The target is a DUF3060 domain-containing protein from Mycobacteriaceae: MNWTTVAGALATCVVTIAVTPAAPPPAAHAKNGDTHVTGQGLEQTLDCNESTLIVNGTSNIVTAKGTCWAVTVMGSSNTVVADTVVNDITVYGWDATVFYKNGDPFIWDRGRELGMVNRIQRVGP

The starting binder is a nanobody (VHH): QVQLQESGGGLVQPGGSLRLSCIASGRTSSIYNVGWFRQVPGKERTFVSGISWGLGSTYYVNSVKGRFTISRDRAKNTVYLQMNSLKPEDTAVYYCAAYDIGTYDYYWGQGTQVTVSS

Structure prediction before any mutation:
């Protein structure tokens, strides 16, 4: 992921402590690796099976059953509905929607830093 | 990697119109979306509008809906931002950025100045 236009403005450990230079590291690895959905306008229902779900492209709709270790959404206008997310939900780009029912993941909306609008919400009870 | 060049900026009166162009060259085969952003001096660069390269789906922030129209010409590898009913608060340097699905990175142009004043 290239954020070098931001990296030049990144506070080093010397400059601004309020920046996110110590954002939580990604947890090591999902127990079952990565599950990729890459395309344009795809609709998929899948079992996350404790993997990291990576959705990339445009206007994809993914229903993720079971437990996702993490969810990463890139590109634009992608929608993920997940049963359970454990470690984190990280979103790049604009117009993403991530709904999750269970878990207490760390939420990192990287698009918001550039004024992009995304929806990342716990749903259900 | 992809290279982007913006053009079409200038000085206009309130209520006027400008059409910005963003021409992509170099490695363009993995570009999936292009966005327009703007930056006012002393502030962070902010998103204005985006378009998906393949499907042509568009997105606009609320402050420009109904006034700005993003479009693309795939034959010319060019994205346009038609800006109508311009207001002084639209004054900024406008940048286009392309998202490359292969590298997971945004690539930026150099910017074009838009100034809206009486």
């Amino acid at each position: 992921m290239n954020w070098t236009t931001v990296a030049g403005a990144l506070a080093t450990c010397v400059v601004t402590i309020a920046v996110t230079p110590a954002a939580p590291p990604p947890a090591a690895h999902a127990k079952n690796g990565d599950t990729h959905v890459t395309g344009q306008g795809l609709e998929q229902t899948l079992d996350c099976n404790e993997s990291t779900l990576i959705v990339n492209g445009t206007s994809n709709i993914v229903t993720a059953k079971g437990t996702c270790w993490a969810v990463t959404v890139m590109g634009s206008s992608n929608t993920v509905v997940a049963d359970t997310v454990v470690n984190d939900i990280t979103v790049y780009g604009w117009d993403a929607t991530v709904f999750y029912k269970n878990g207490d993941p760390f939420i990192w909306d990287r698009g918001r830093e550039l004024g992009m609008v995304n929806r990342i919400q716990r749903v259900g009870p | 990697q992809v290279q982007l060049q913006e053009s079409g900026g200038g000085l206009v009166q309130p209520g006027g119109s400008l059409r910005l162009s963003c021409i992509a060259s170099g490695r363009t085969s993995s570009i999936y979306n292009v966005g327009w952003f703007r930056q006012v001096p002393g502030k962070e660069r902010t998103f204005v509008s985006g378009i998906s390269w393949g499907l042509g789906s568009t997105y606009y922030v609320n402050s420009v809906k109904g006034r700005f129209t993003i479009s693309r010409d795939r034959a010319k590898n060019t994205v346009y931002l038609q800006m109508n009913s311009l207001k002084p608060e639209d004054t900024a340097v406008y940048y286009c950025a392309a998202y490359d699905i292969g590298t997971y990175d945004y690539y930026w142009g150099q910017g074009t100045q838009v100034t809206v004043s009486s």

The site spans target strands carrying T38, Q40, N56, M74 and Y92, loops carrying G57, T58, G75, S76, W94 and M116, and a helical stretch at L114. The nanobody meets the strands and loops with its CDRs, while its framework residues F37, F47 and W108 cover the patch around target L114 and M116. Numbering runs sequentially along each chain, without an antibody scheme. All structures and binding effects here are computed, not measured in a laboratory.

## Mutant 1: S52N/L55Y

In CDR2, S52 grazes target T58 and L55 rests against target Q40. The double mutant is expected to be a much weaker binder than the start, which remains the working design. No reliable pose emerges. The larger side chains may crowd this edge of the site, but neither can be blamed individually.

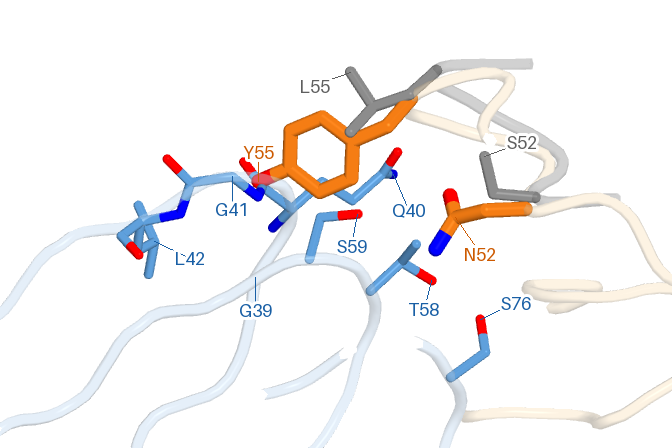
S52N/L55Y laid onto the earlier pose near target Q40, T58 and S59, with old side chains gray, new ones orange and target residues blue. Here and below, any dashes link polar atoms that lie close in one sampled model; a bond that most other predictions lack is treated as absent in the text.

## Mutant 2: T28V/Y32N

Both mutations are in CDR1, where T28 makes no lasting target contact and Y32 lies against target Q40 and G57. The pair is computed to be highly favorable and gives the new working design.

N32 stays against target G57 and adds a hydrogen bond to target T58. V28 remains out of contact, and binder Y106 leaves target W94. A compact amide plausibly suits this polar loop better than a bulky ring, although the two mutations are not tested separately.

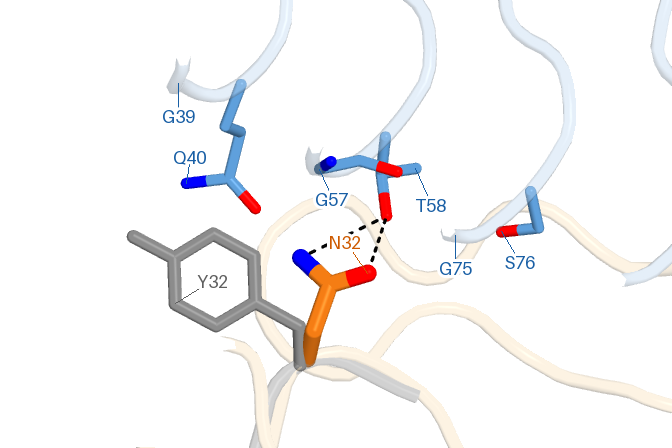
Y32N beside target Q40, G57 and T58.

## Mutant 3: Y99T

Y99 in CDR3 hydrogen-bonds to target N56 and leans on target G75. Threonine here is predicted to be very harmful and is not kept.

T99 has no stable target contact, and binder I101 loses its packing against target N56. Binder N32 gains a hydrogen bond to that residue and binder Y104 meets target Y92, apparently without compensating. Threonine is probably too short to stand in for tyrosine's ring and distant hydroxyl.

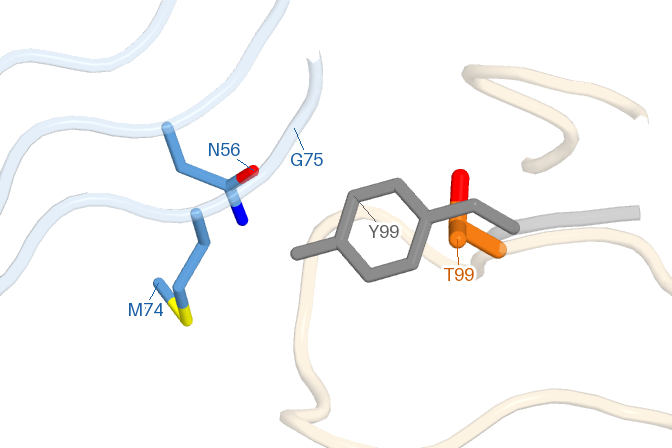
Y99T with target N56, M74 and G75.

## Mutant 4: G50K

G50 in CDR2 makes only glancing contact with target W94. With lysine, the nanobody is expected to be a far weaker binder, so glycine stays. The mutant cannot be placed with confidence. Binder N33, F47 and Y59 already surround target W94, which may leave no room for a long, charged side chain.

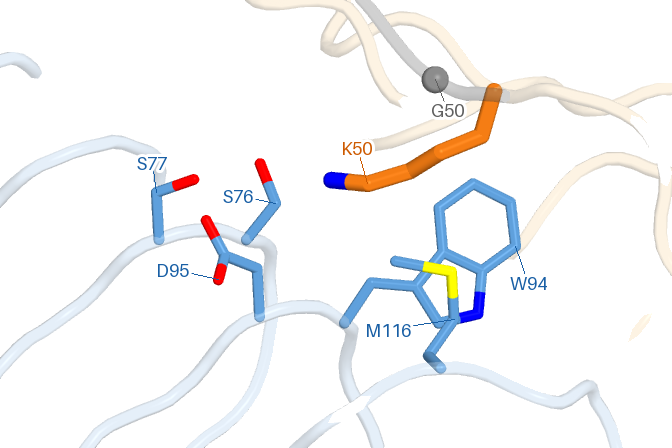
G50K near target W94, D95 and M116.

## Mutant 5: S52G

In the working design, S52 of CDR2 sits against target T58. Removing its side chain is computed to be strongly unfavorable, and serine is retained. There is no trustworthy pose to inspect, but glycine could both give up that contact and loosen the loop.

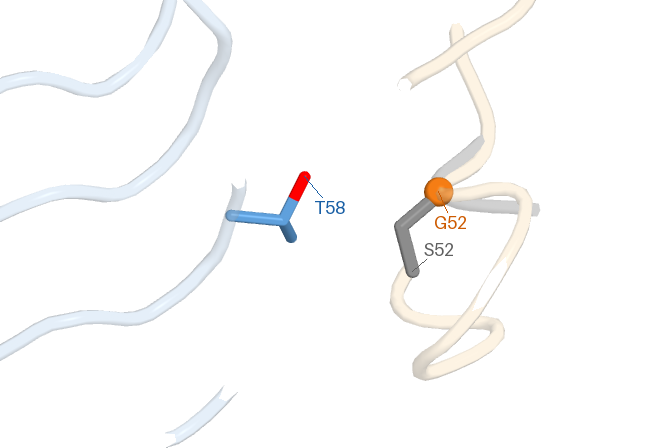
S52G laid onto the earlier pose beside target T58.

## Mutant 6: G54S

G54, also in CDR2, just brushes target Q40. Serine is predicted to be helpful and joins the working design.

S54 itself still only brushes target Q40, but binder N32 now hydrogen-bonds to that glutamine. The benefit may be indirect, with a less flexible CDR2 helping neighboring polar groups to line up.

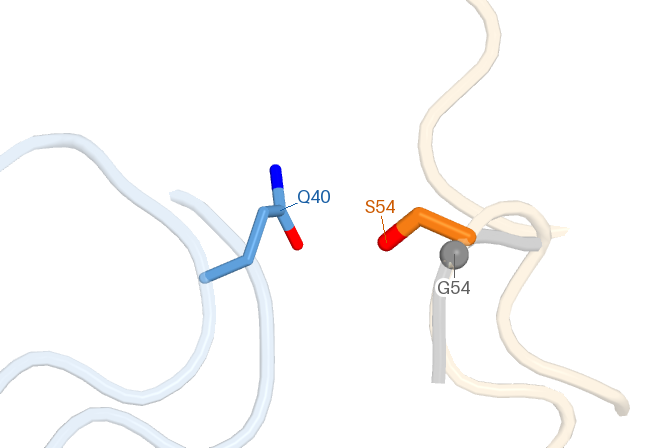
G54S next to target Q40.

## Mutant 7: I101Y

I101 in CDR3 nestles against target T38, N56 and G57, and its backbone hydrogen-bonds to target N56. The tyrosine mutant is expected to be a much weaker binder and is dropped. Its position on the target is uncertain. A long aromatic side chain probably overfills the space that isoleucine occupies, endangering the backbone bond too.

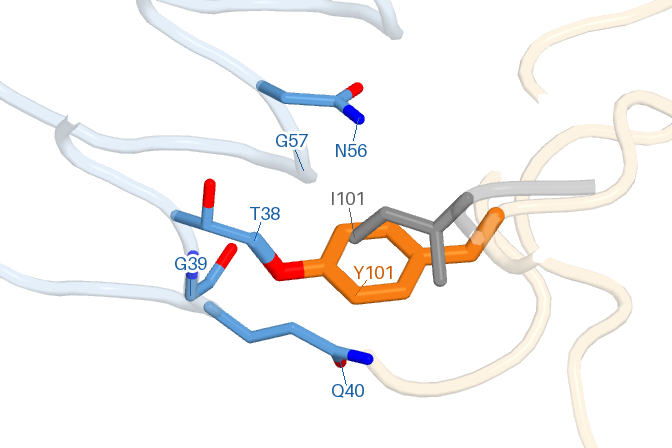
I101Y with target T38, N56 and G57.

## Mutant 8: N33D/Y99L

N33 in CDR1 lies against target W94, while Y99 in CDR3 hydrogen-bonds to target N56 and contacts target G75. Together the mutations are computed to be unfavorable, and the working design is unchanged.

D33 contacts target G75 and W94 and hydrogen-bonds to the side chain and backbone of target S76. Elsewhere, binder N32 bonds to the backbone of target G57, binder S54 bonds to target Q40, and binder F47 reaches target G115. L99, however, only skims target G75 and Y92. Losing the tyrosine may outweigh all those gains, though this pair alone cannot establish that.

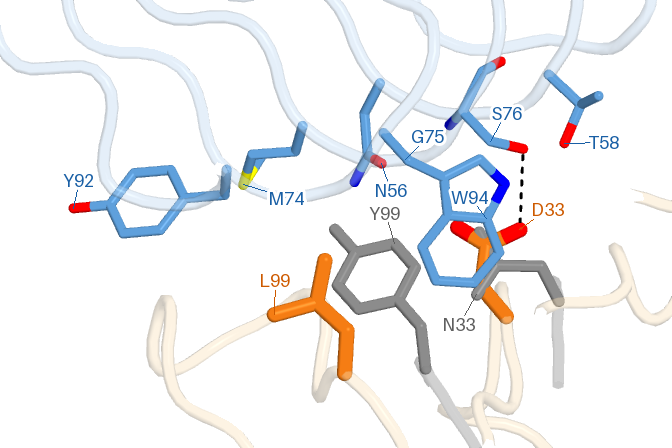
N33D/Y99L among target N56, G75, S76, Y92 and W94.

## Mutant 9: V34T

V34 in CDR1 has only marginal contact with target W94. The mutation is predicted to be very harmful, so valine stays. T34 makes the same marginal contact, and the interface offers no explanation. This position commonly faces into the nanobody core, where a hydroxyl could unsettle the base of CDR1.

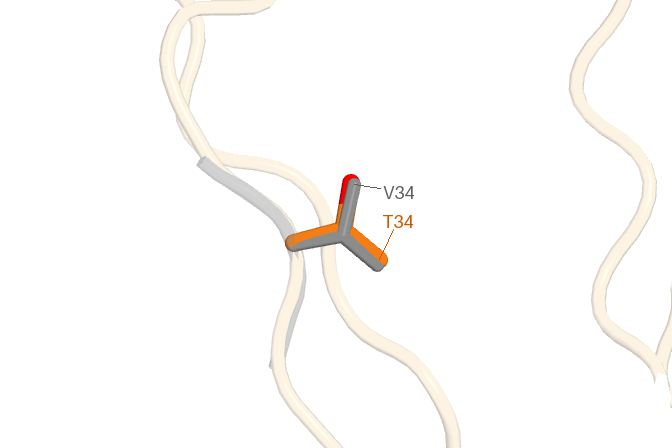
V34T, with no target residue close enough to be drawn.

## Mutant 10: N33T/S54G

Binder N33 rests on target W94, and binder S54 lightly touches target Q40. This combination is computed to be strongly unfavorable and is set aside.

T33 and G54 keep those contacts, but binder N32 loses its hydrogen bond to target Q40. Undoing G54S probably accounts for part of the loss, and a branched threonine at 33 may add a cost of its own.

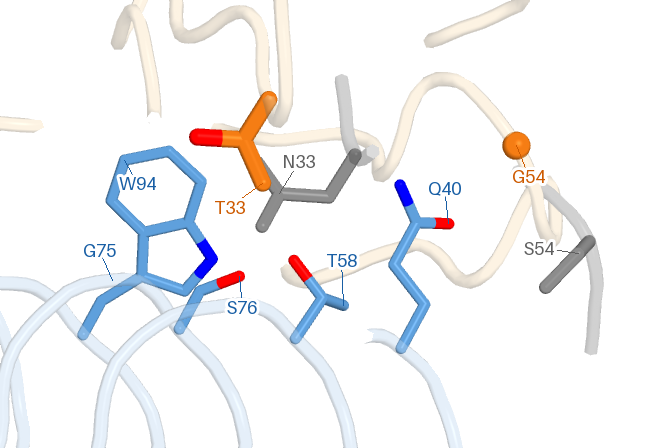
N33T/S54G with target Q40, S76 and W94.

## Mutant 11: G50S/Y59N

In CDR2, G50 grazes target W94, while Y59 lies against target W94 and D95. The mutant is expected to be a far weaker binder and is not carried forward. No dependable pose results. Removing an aromatic neighbor of target W94, adding bulk at binder position 50, or both could be responsible.

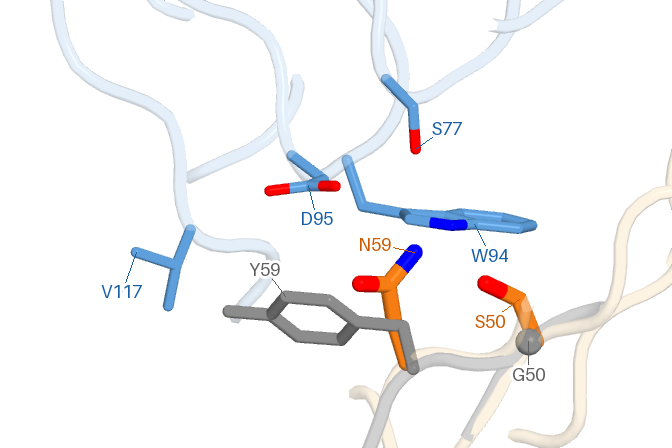
G50S/Y59N laid onto the earlier pose near target W94 and D95.

## Mutant 12: I51V/L55I

These CDR2 residues are at the fringe of the interface, I51 near target W94 and L55 now near target T58 and S59. The pair is predicted to be harmless but brings no clear gain, so the working design stands.

V51 remains peripheral, while I55 settles against target Q40 and T58. Conservative aliphatic swaps seem to be tolerated here.

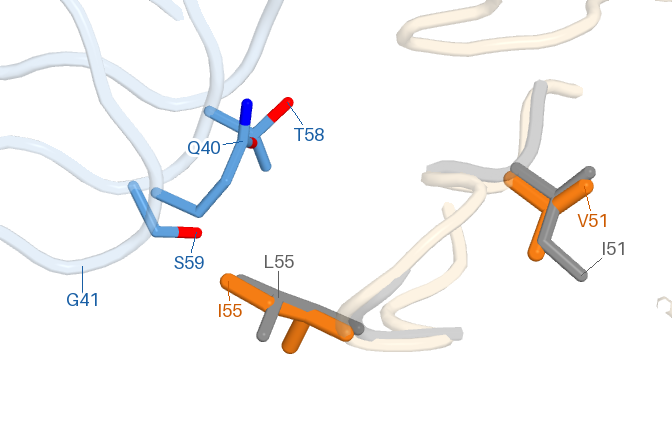
I51V/L55I with target Q40, T58 and S59.

## Mutant 13: Y104R

Y104 in CDR3 lies against target M1 and M74. Arginine is computed to be highly unfavorable, and tyrosine is kept. The complex can no longer be modelled reliably. Methionine pairs well with aromatic rings, so a flexible, charged side chain is probably a poor substitute.

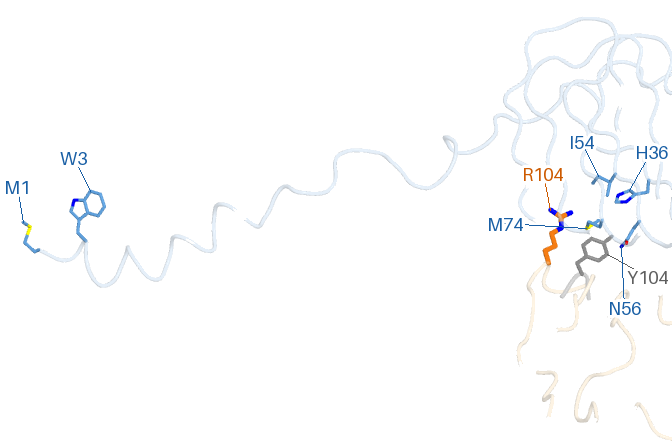
Y104R near target M1, N56 and M74.

## Mutant 14: S57Y

Binder S57, in CDR2, only just reaches target S59. Tyrosine is predicted to be very harmful and is not adopted. Y57 finds no consistent partner, and the nanobody shifts on the target. The ring may be hard to accommodate in the original arrangement.

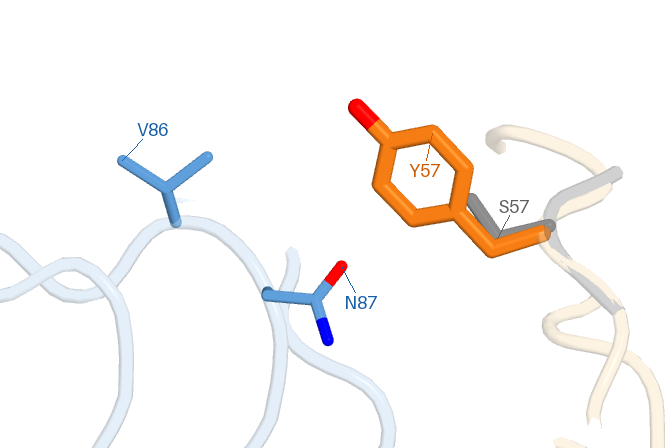
S57Y with target V86 and N87, the earlier binder laid onto the mutant's pose.

## Mutant 15: N33D

N33 in CDR1 sits against target W94. On its own, the change to aspartate is computed to be favorable, and it enters the working design.

D33 keeps that contact and hydrogen-bonds to target T58 and to the side chain and backbone of target S76. Binder N32 gains a bond to the backbone of target G57, and binder Y99 now reaches target M74. A carboxylate likely suits this cluster of hydroxyl and backbone NH donors. The result also points to Y99L as the liability in mutant 8.

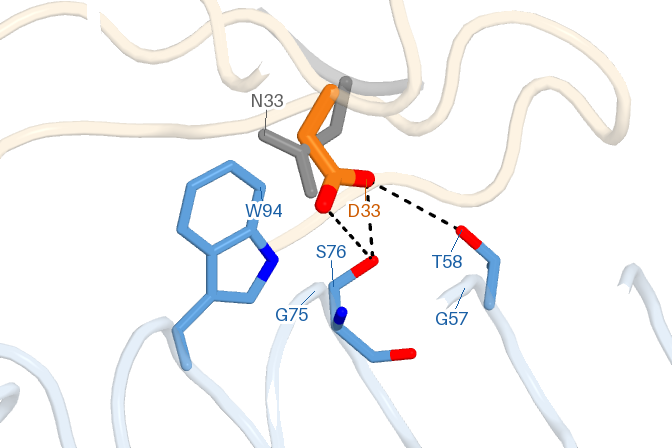
N33D among target G57, T58, S76 and W94.

## What the target wants

The best design overall is T28V/Y32N/N33D/G54S. It has a confidently modelled interface and is expected to be a much stronger binder than the start.

Its sequence is: QVQLQESGGGLVQPGGSLRLSCIASGRVSSINDVGWFRQVPGKERTFVSGISWSLGSTYYVNSVKGRFTISRDRAKNTVYLQMNSLKPEDTAVYYCAAYDIGTYDYYWGQGTQVTVSS

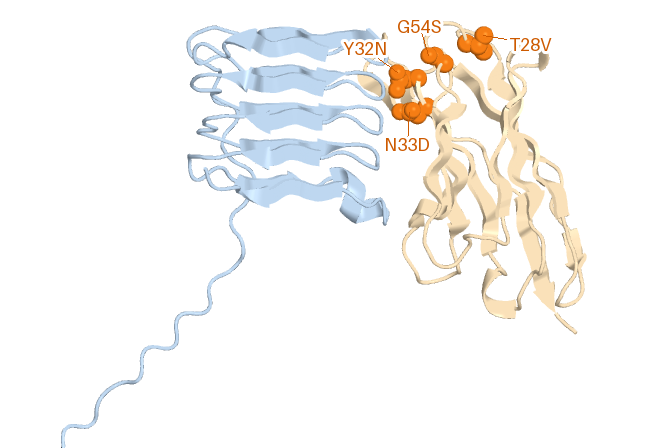
The whole final complex, with the target pale blue, the binder pale orange and the side chains of T28V/Y32N/N33D/G54S as orange spheres.

The predictions favor compact hydrogen-bonding side chains facing target Q40, G57, T58 and S76. That means aspartate at binder position 33 and probably asparagine at 32, which is tested only alongside T28V. Serine at binder position 54 appears to support this network.

In CDR3, they favor tyrosine at 99 to reach target N56, M74 and G75, isoleucine at 101 against target T38 and N56, and tyrosine over arginine at 104. Binder F37, F47, Y59 and W108 cover the hydrophobic patch of target W94, L114 and M116. The case for these large side chains rests mainly on modelled contacts, since only Y59 is mutated, and never alone.

The predictions argue against shortening binder Y99, stripping the side chain from S52, making V34 polar, or putting bulky residues at 50, 57 or 101. Aliphatic swaps at binder positions 51 and 55 are tolerated together, but sparse contact does not generally make a position free to change. The favored binder adds polar bonds at the target's loops while keeping the surrounding packing intact.